# Mutational analysis of a nanobody against an anti-sigma factor antagonist

The target, an anti-sigma factor antagonist, is represented by the sequence: MHIRGDHAELTVGGSLDVRSAADARTVLHSALDEGAGDLVLDLSDLAALDATGLGVIMGAHRQAGRCGRRLVLRNVPPQMQRLLVATRLHRILAIEGGIRATPL

The binder is a nanobody with the starting sequence: QVQLVESGGGMVQPGGSLRLSCAASGFTFHYSMMSWVRRAPGKGPEWVSTIDYDGKQISYADSVKGRFTISRDNAKNTLYLQMNSLKPEDTALYYCARLFQYLGRDSHRHWGQGTQVTVSS

Here is the predicted structure of the unmutated complex.
């Protein structure tokens, strides 16, 4: 797992899971503390995500709200899109490119 | 950054056909839902159709069902709208648009400049 960027935009690659969660939380929390406005999380290089990794993203979302910022997900891979729909977190998170809502 | 460029518009008689194209760049096209939206003279934007990232889920406005077909070529980063049986009320500036989702609400972000479709006899 690798995270690159600055306080406004981070690219996350590799696996975001129980093994990488502590490091990922530290990087995201530091970036949120250092900036203002939206923090964009570019997920184009994300290879794997588990429930612990999803918890890291939700923790960053909540911290962003407390800091007056907004976490925005960019280039969400299809596997992650399906997980966000299944957990209904697509109804909470800001997502570029959208995710198909449940049919009416 | 994000660019959307529409093309394929023109003048056509009622009952005619046109195919619109939208060339996309600056984002991962095959991860994104895409829409066609149109603006008739003196009116606000009207949603026409939406297609999901892999083309498996598609929706249309009632006014165009059965006449219009949305499609995408993810290898070419291109969105299409095949418009058949065109009517004068289809006259509008047609935009492709990228969705943005926040707090369970959809909005359309990143618009092209549009391509004009005029249907008149």

Residues are numbered sequentially along each chain, without an antibody numbering scheme. The site centres on the target loop from Ala94 to Arg100, whose backbone forms hydrogen bonds with the nanobody's CDR3 and the end of its CDR1. On one flank, target residues Asn75 to Pro78 and Gln81 meet CDR1 and CDR2. On the other, target Arg70 and Arg91 face CDR3.

All structures here, and all judgements of stronger, weaker or unchanged binding, come from computation rather than measurement. Each round tests a variant against the parent sequence, the best design up to that point.

## CDR3 along the central target loop

The first round changes leucine 99 to proline in CDR3, where the leucine shares a backbone hydrogen bond with target Gly97. The variant is predicted to gain a great deal of affinity and becomes the parent sequence. Pro99 keeps the hydrogen bond, and binder Gln57 now rests against target Thr102. Since the contact at position 99 is unchanged, the benefit may come from a compact, conformationally restricted residue that holds CDR3 in a shape suited to the target loop.

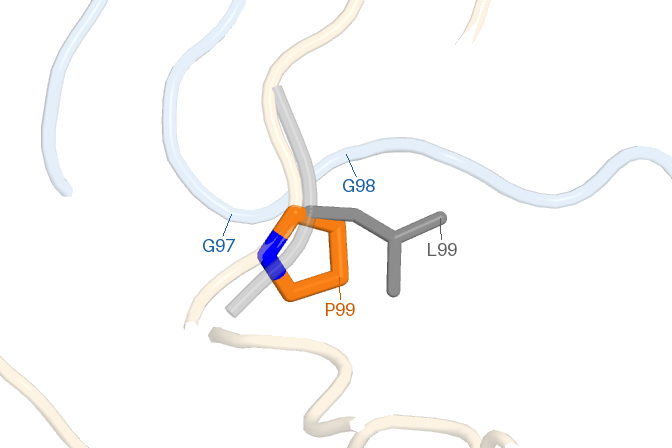
Leucine 99 to proline is shown with the old side chain in gray, the new one in orange, and target Gly97 and Gly98 in blue. The close-ups each come from a single predicted structure, whose polar contacts are dashed; the discussion ignores those that don't recur across predictions.

Round 2 mutates the adjacent binder residue, phenylalanine 100, to tryptophan. The phenyl ring lies against target Arg70, Ala94, Ile95 and Glu96. Predicted recognition of the target is far poorer in this variant, and the parent sequence stands. No reliable bound arrangement emerges, so new contacts cannot be assigned. The larger indole may not fit a surface that accommodates a single ring.

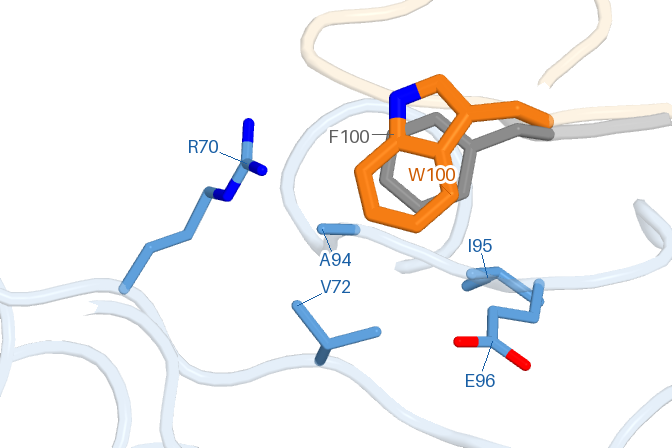
Phenylalanine 100 to tryptophan is shown with target Arg70, Val72, Ala94, Ile95 and Glu96.

Further along CDR3, round 3 changes glycine 104 to glutamine. The glycine makes a main-chain hydrogen bond with target Arg91. The prediction is a steep decline in affinity, and glycine is retained. The variant cannot be placed on the target with confidence. Glycine permits backbone angles that are costly for other residues, and the loop may need that freedom here.

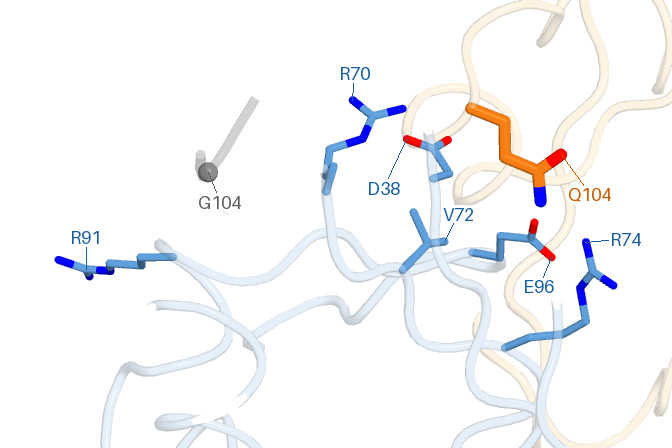
Glycine 104 to glutamine is overlaid on the parent's pose, with target residues including Arg70, Arg91 and Glu96.

## CDR1 and the flank around target Asn75

Round 4 changes phenylalanine 27 to leucine at a CDR1 position that only grazes target Asn75. The computed effect on binding is strongly negative, and the mutation is dropped. Leu27 makes the same marginal contact, so the interface does not explain the loss. The aromatic ring may instead support the fold of CDR1.

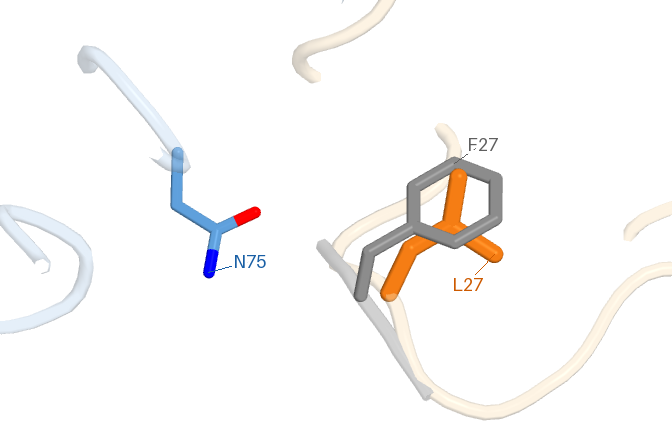
Phenylalanine 27 to leucine is shown beside target Asn75.

Round 5 combines tyrosine 31 to valine in CDR1 with tyrosine 53 to isoleucine in CDR2. Tyr31 covers target Asn75, Val76, Pro77 and Pro78 and makes a backbone hydrogen bond to target Gln81, while Tyr53 also leans on Pro78. Together, the mutations give a modelled affinity that is severely compromised, and neither is kept. Val31 preserves the hydrogen bond but loses target Val76 and Pro77, and Ile53 scarcely reaches the target. Binder Gln57 and Arg98 also lose packing contacts. Shorter side chains probably cover this proline-rich surface poorly, although the loss cannot be divided between them.

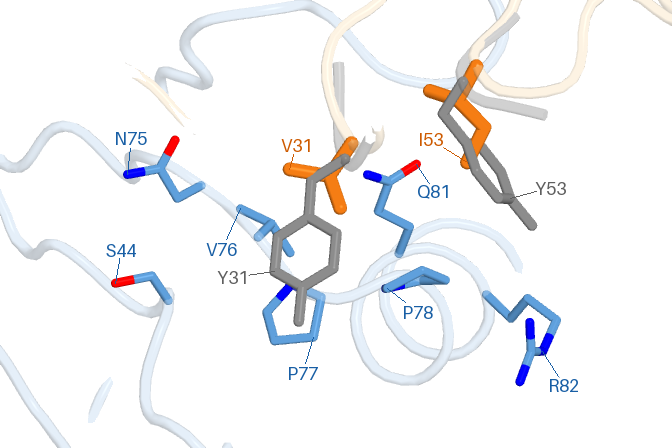
Tyrosine 31 to valine and tyrosine 53 to isoleucine are shown with target residues including Asn75 to Pro78 and Gln81.

In round 6 the binder mutation is serine 32 to threonine, where the serine lightly brushes target Gly97. The variant is expected to lose much of its affinity and is set aside. It yields no dependable model of the complex. So large a response to one methyl group suggests a tight space or a sensitive loop conformation.

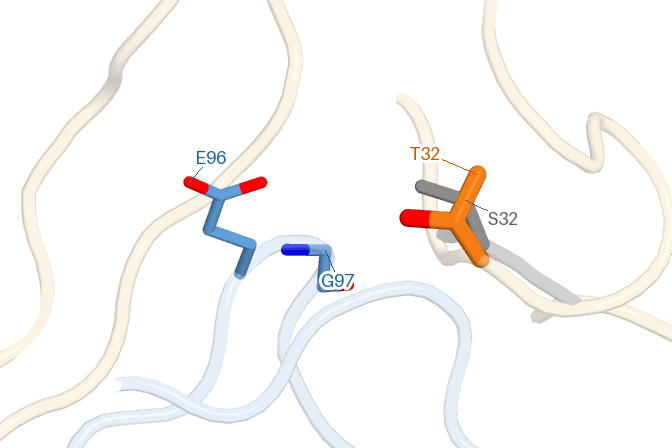
Serine 32 to threonine is shown near target Glu96 and Gly97.

Round 7 changes methionine 33 to leucine. This CDR1 residue pairs its backbone with target Gly97 and lies across target Gly98, Ile99 and Arg100. Recognition is predicted to be poorer than in the parent sequence, so methionine stays. Leu33 retains all these contacts, though binder Gln57 parts from target Thr102. The contacts explain little, but the flexible, unbranched methionine may follow the target loop more closely.

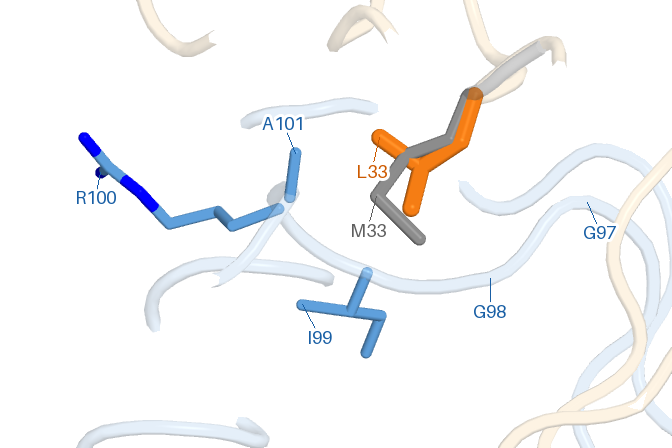
Methionine 33 to leucine is shown against target Gly97 to Ala101.

## The charged residues of CDR3

Round 8 changes arginine 98 to lysine in the binder. The arginine forms a salt bridge with target Glu96, contacts target Gly97, donates a hydrogen bond to target Asn75 and lies near target Arg74. Computed affinity improves, and the variant becomes the parent sequence. Lys98 keeps the salt bridge and the packing, gives up the hydrogen bond, and is no longer close to Arg74. Binder Phe100 also gains contact with target Val72. Reduced repulsion between positive charges is a plausible reason for the gain.

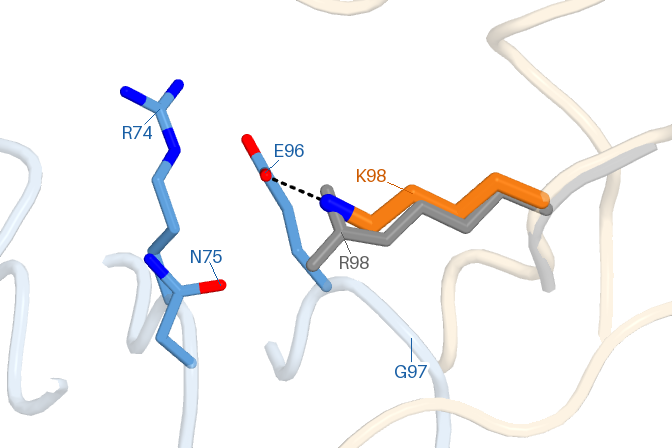
Arginine 98 to lysine is shown with target Arg74, Asn75, Glu96 and Gly97.

Round 9 changes aspartate 106 to proline at a CDR3 position with no persistent target contact. The predicted effect on binding is neutral, and the parent sequence is unchanged. Pro106 likewise stays clear of the target. Other CDR3 contacts shift in both directions: binder Gln101, for example, exchanges a hydrogen bond to the backbone of target Ile99 for one to target His90. These gains and losses may roughly cancel.

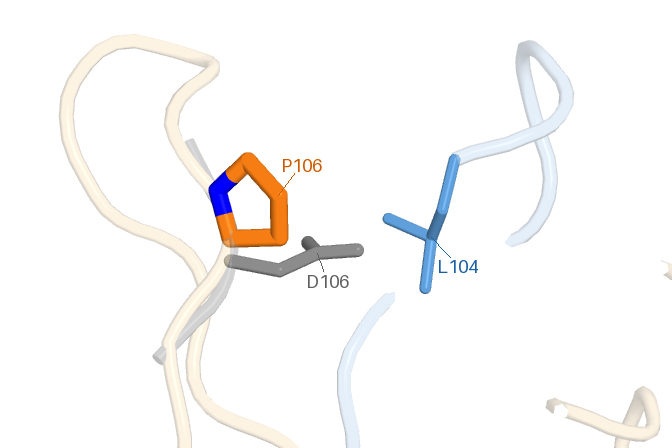
Aspartate 106 to proline is shown with target Leu104.

Round 10 changes arginine 109 to serine, at a point where the binder's arginine lies near target Arg70. The mutation gives an improved predicted affinity and is carried forward. Ser109 only skims target Glu96, so the benefit probably comes from removing a positive charge beside another, with little owed to new contact.

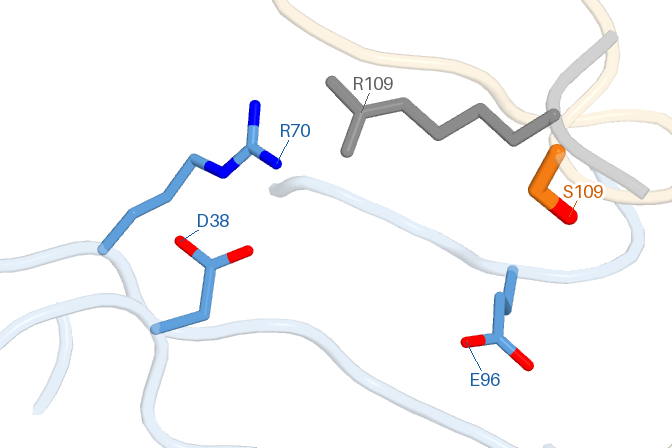
Arginine 109 to serine is shown with target Asp38, Arg70 and Glu96.

## The surfaces around target Arg100 and Pro78

Round 11 changes aspartate 52 to tyrosine in CDR2, where the aspartate makes slight contact with target Arg100. The variant is predicted to lose affinity heavily and is not retained. Its position on the target is uncertain. The mutation removes a negative charge near the arginine and adds a bulky ring, and either could be responsible.

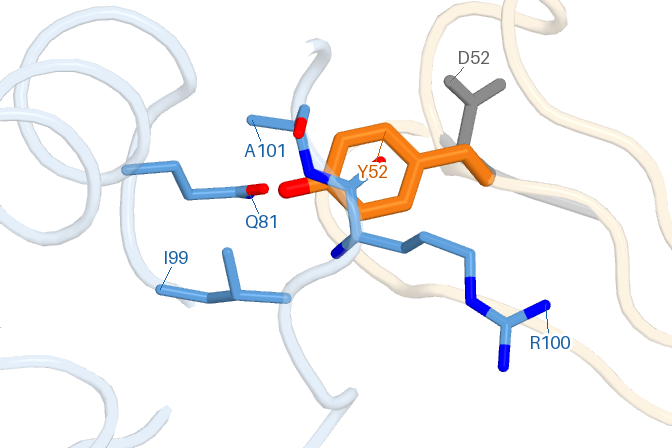
Aspartate 52 to tyrosine is overlaid on the parent's pose, with target Gln81, Ile99, Arg100 and Ala101.

Round 12 changes tyrosine 31 to methionine, replacing the binder ring that spans target Asn75 to Pro78 at the position bonded to target Gln81. Modelled recognition is far poorer, and tyrosine remains. Met31 touches target Ser44, Asn75 and Pro77 but loses Val76, Pro78 and the bond to Gln81. Binder Gln101 also loses its hydrogen bond to target Ile99. A flexible hydrophobic chain appears to be a poor substitute for a broad, flat ring here.

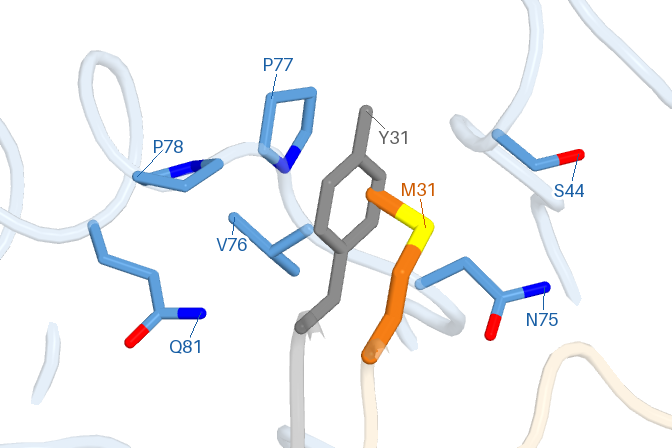
Tyrosine 31 to methionine is shown with target Ser44, Asn75 to Pro78 and Gln81.

Round 13 changes glutamine 57 to glutamate in CDR2. The glutamine rests on target Arg100 and Thr102 and forms a hydrogen bond with the latter. Predicted affinity shows no real departure from that of the parent sequence, which is kept. Glu57 still touches Arg100, without forming a salt bridge, and loses Thr102, while binder Pro99 gains a backbone hydrogen bond with target Gly98. Any attraction from the added charge may simply offset the lost contact.

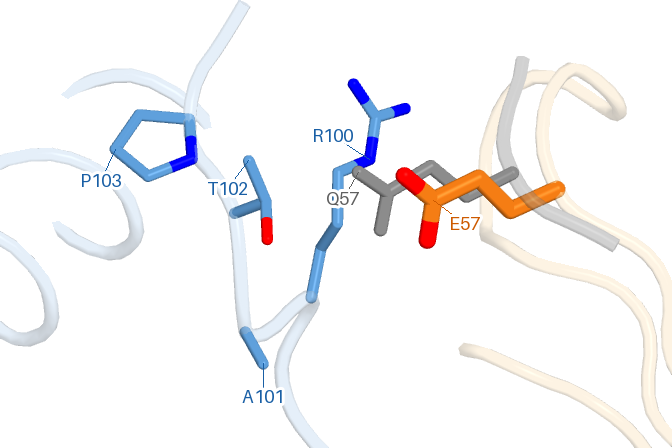
Glutamine 57 to glutamate is shown beside target Arg100 to Pro103.

Round 14 changes tyrosine 31 to glutamate, again at the binder's contact with target Asn75 to Pro78 and Gln81. The computed effect on binding is strongly negative, and the mutation is discarded. No trustworthy pose is obtained. A carboxylate is costly to strip of water and probably offers the two target prolines little in return.

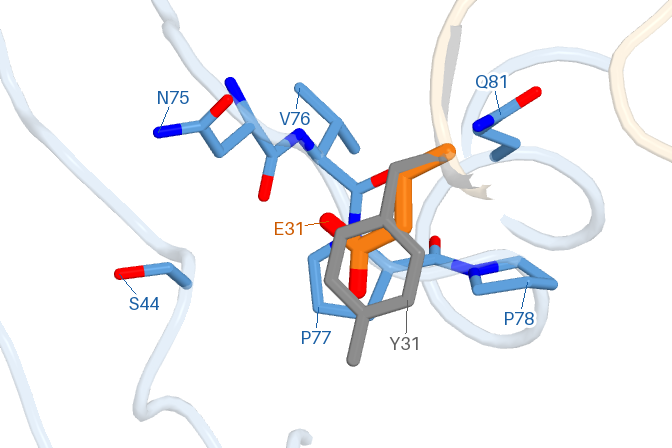
Tyrosine 31 to glutamate is overlaid on the parent's pose, with target Ser44, Asn75 to Pro78 and Gln81.

## Around target Gly97 and Asn75

Round 15 pairs two binder mutations, glutamine 57 to leucine and lysine 98 to tyrosine. Gln57 contacts target Arg100 and Thr102, while Lys98 lies against target Glu96 and Gly97 and forms a salt bridge with the glutamate. The pair leaves predicted affinity roughly conserved and is not adopted. Leu57 keeps only the Arg100 contact, and Tyr98 preserves the packing with a hydrogen bond in place of the salt bridge. Binder Ser32 and Pro99 gain contacts with target Gly97, as does binder Tyr53 with target Arg100. The salt bridge thus seems replaceable, although one mutation could be masking the other.

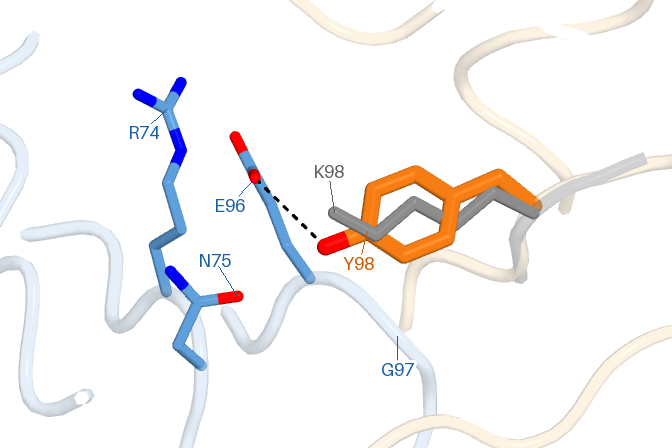
Lysine 98 to tyrosine is shown with target Arg74, Asn75, Glu96 and Gly97.

Round 16 changes proline 99 to phenylalanine, where the binder backbone bonds to target Gly97. The variant is expected to lose affinity, so the parent sequence stands. Phe99 keeps that bond and adds packing against target Gly97 and Gly98. Added contact is evidently not enough: as with the original leucine, a large side chain may suit the local loop shape less well than a compact one.

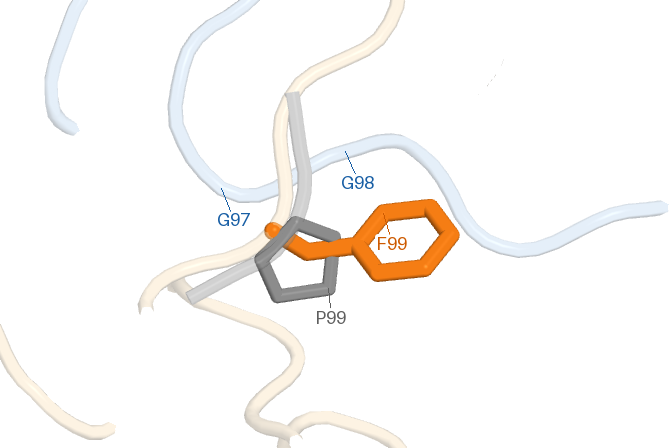
Proline 99 to phenylalanine is shown with target Gly97 and Gly98.

Round 17 tests phenylalanine 27 to leucine in a binder that now carries Lys98 and Ser109. The phenylalanine still makes only glancing contact with target Asn75. Predicted recognition is poorer, though less sharply than in round 4, and the mutation is not kept. Leucine again leaves the contact unchanged, consistent with a role for the ring within the nanobody itself.

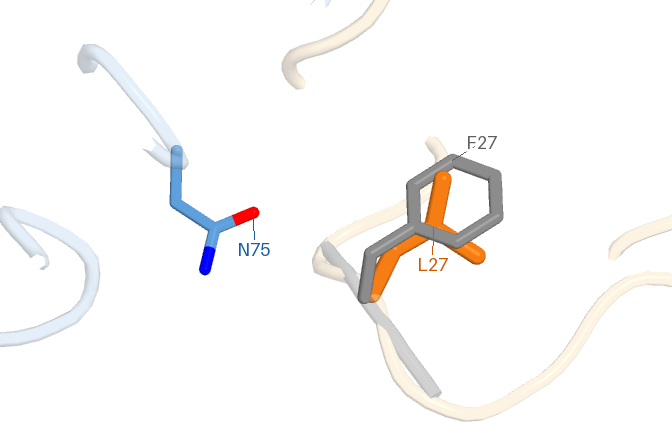
Phenylalanine 27 to leucine is shown with target Asn75.

Round 18 combines proline 99 to valine with glutamine 101 to serine in CDR3. The backbones of these residues pair with target Gly97 and Ile95, respectively, and Gln101 also bonds to the backbone of target Ile99. The prediction is an improvement in affinity, and both mutations enter the parent sequence. Val99 forms backbone hydrogen bonds with both target Gly97 and Gly98, Ser101 keeps the bonds that glutamine made, and both sit against Gly98. Binder Gly104 loses its bond to target Arg91. Small side chains may let the two backbones settle together, but neither mutation can be credited alone.

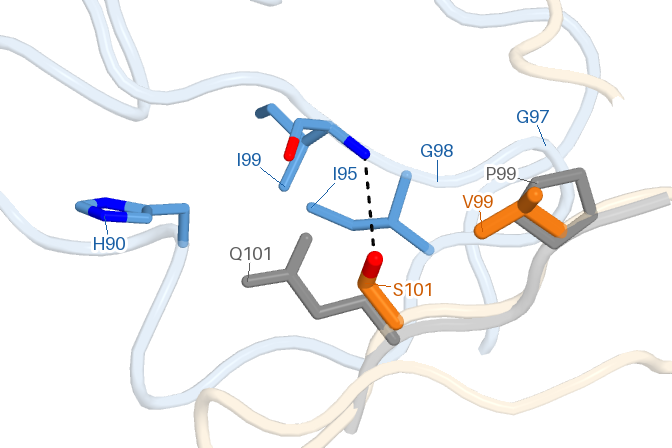
Proline 99 to valine and glutamine 101 to serine are shown with target His90, Ile95 and Gly97 to Ile99.

Round 19 changes serine 32 to histidine, at the CDR1 position that just reaches target Gly97. The modelled effect on binding is strongly negative, and serine is retained. His32 contacts target Asn75 and Gly97, while binder Lys98 loses its packing against Gly97. Taken with the threonine variant, this suggests that a side chain larger than serine crowds its neighbours.

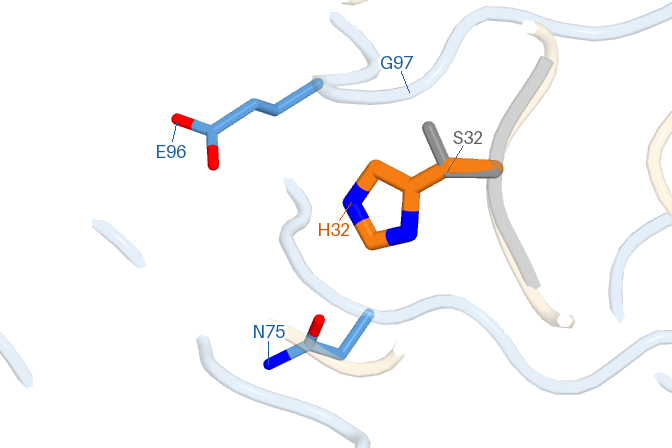
Serine 32 to histidine is shown with target Asn75, Glu96 and Gly97.

## The interface as a whole

The best design comes from round 18 and is predicted to bind far better than the starting nanobody. Its net mutations are arginine 98 to lysine, leucine 99 to valine, glutamine 101 to serine and arginine 109 to serine.

Its sequence is: QVQLVESGGGMVQPGGSLRLSCAASGFTFHYSMMSWVRRAPGKGPEWVSTIDYDGKQISYADSVKGRFTISRDNAKNTLYLQMNSLKPEDTALYYCAKVFSYLGRDSHSHWGQGTQVTVSS

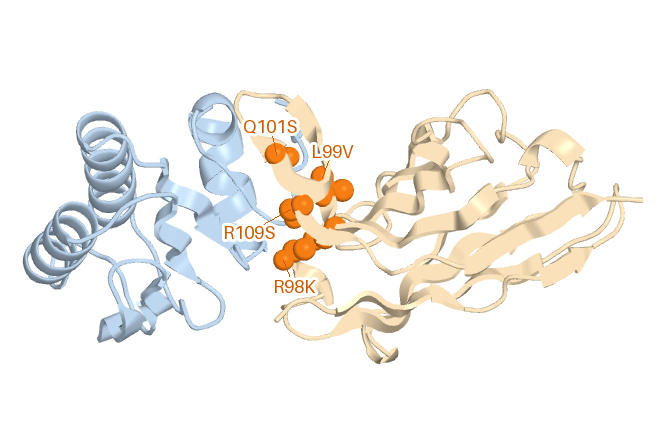
The final complex is shown with the target in pale blue, the binder in pale orange, and side chains that differ from the start as orange spheres.

The predictions favor a binder that pairs its backbone with target Ile95, Gly97 and Gly98 through positions 33, 99 and 101. Methionine is preferred to leucine at 33, and compact residues to leucine or phenylalanine at 99, with Val99 and Ser101 the best combination tested. Aromatic residues flank this pairing. Binder Tyr31 and Tyr53 cover the surface around target Pro78, while binder Phe100 and the untested Tyr102 lie against target Arg70 and Ala94.

The favored charges complement an arginine-rich site. In the final model, binder Asp52 and Asp54 form salt bridges with target Arg100, Lys98 reaches target Glu96 without approaching Arg74, and a neutral Ser109 avoids repulsion from target Arg70. Binder positions 57 and 106 appear tolerant of the substitutions tried. The predictions argue against replacing the binder's rings at 27 and 31 with non-aromatic side chains, and against adding bulk at its Ser32, Asp52, Phe100 or Gly104.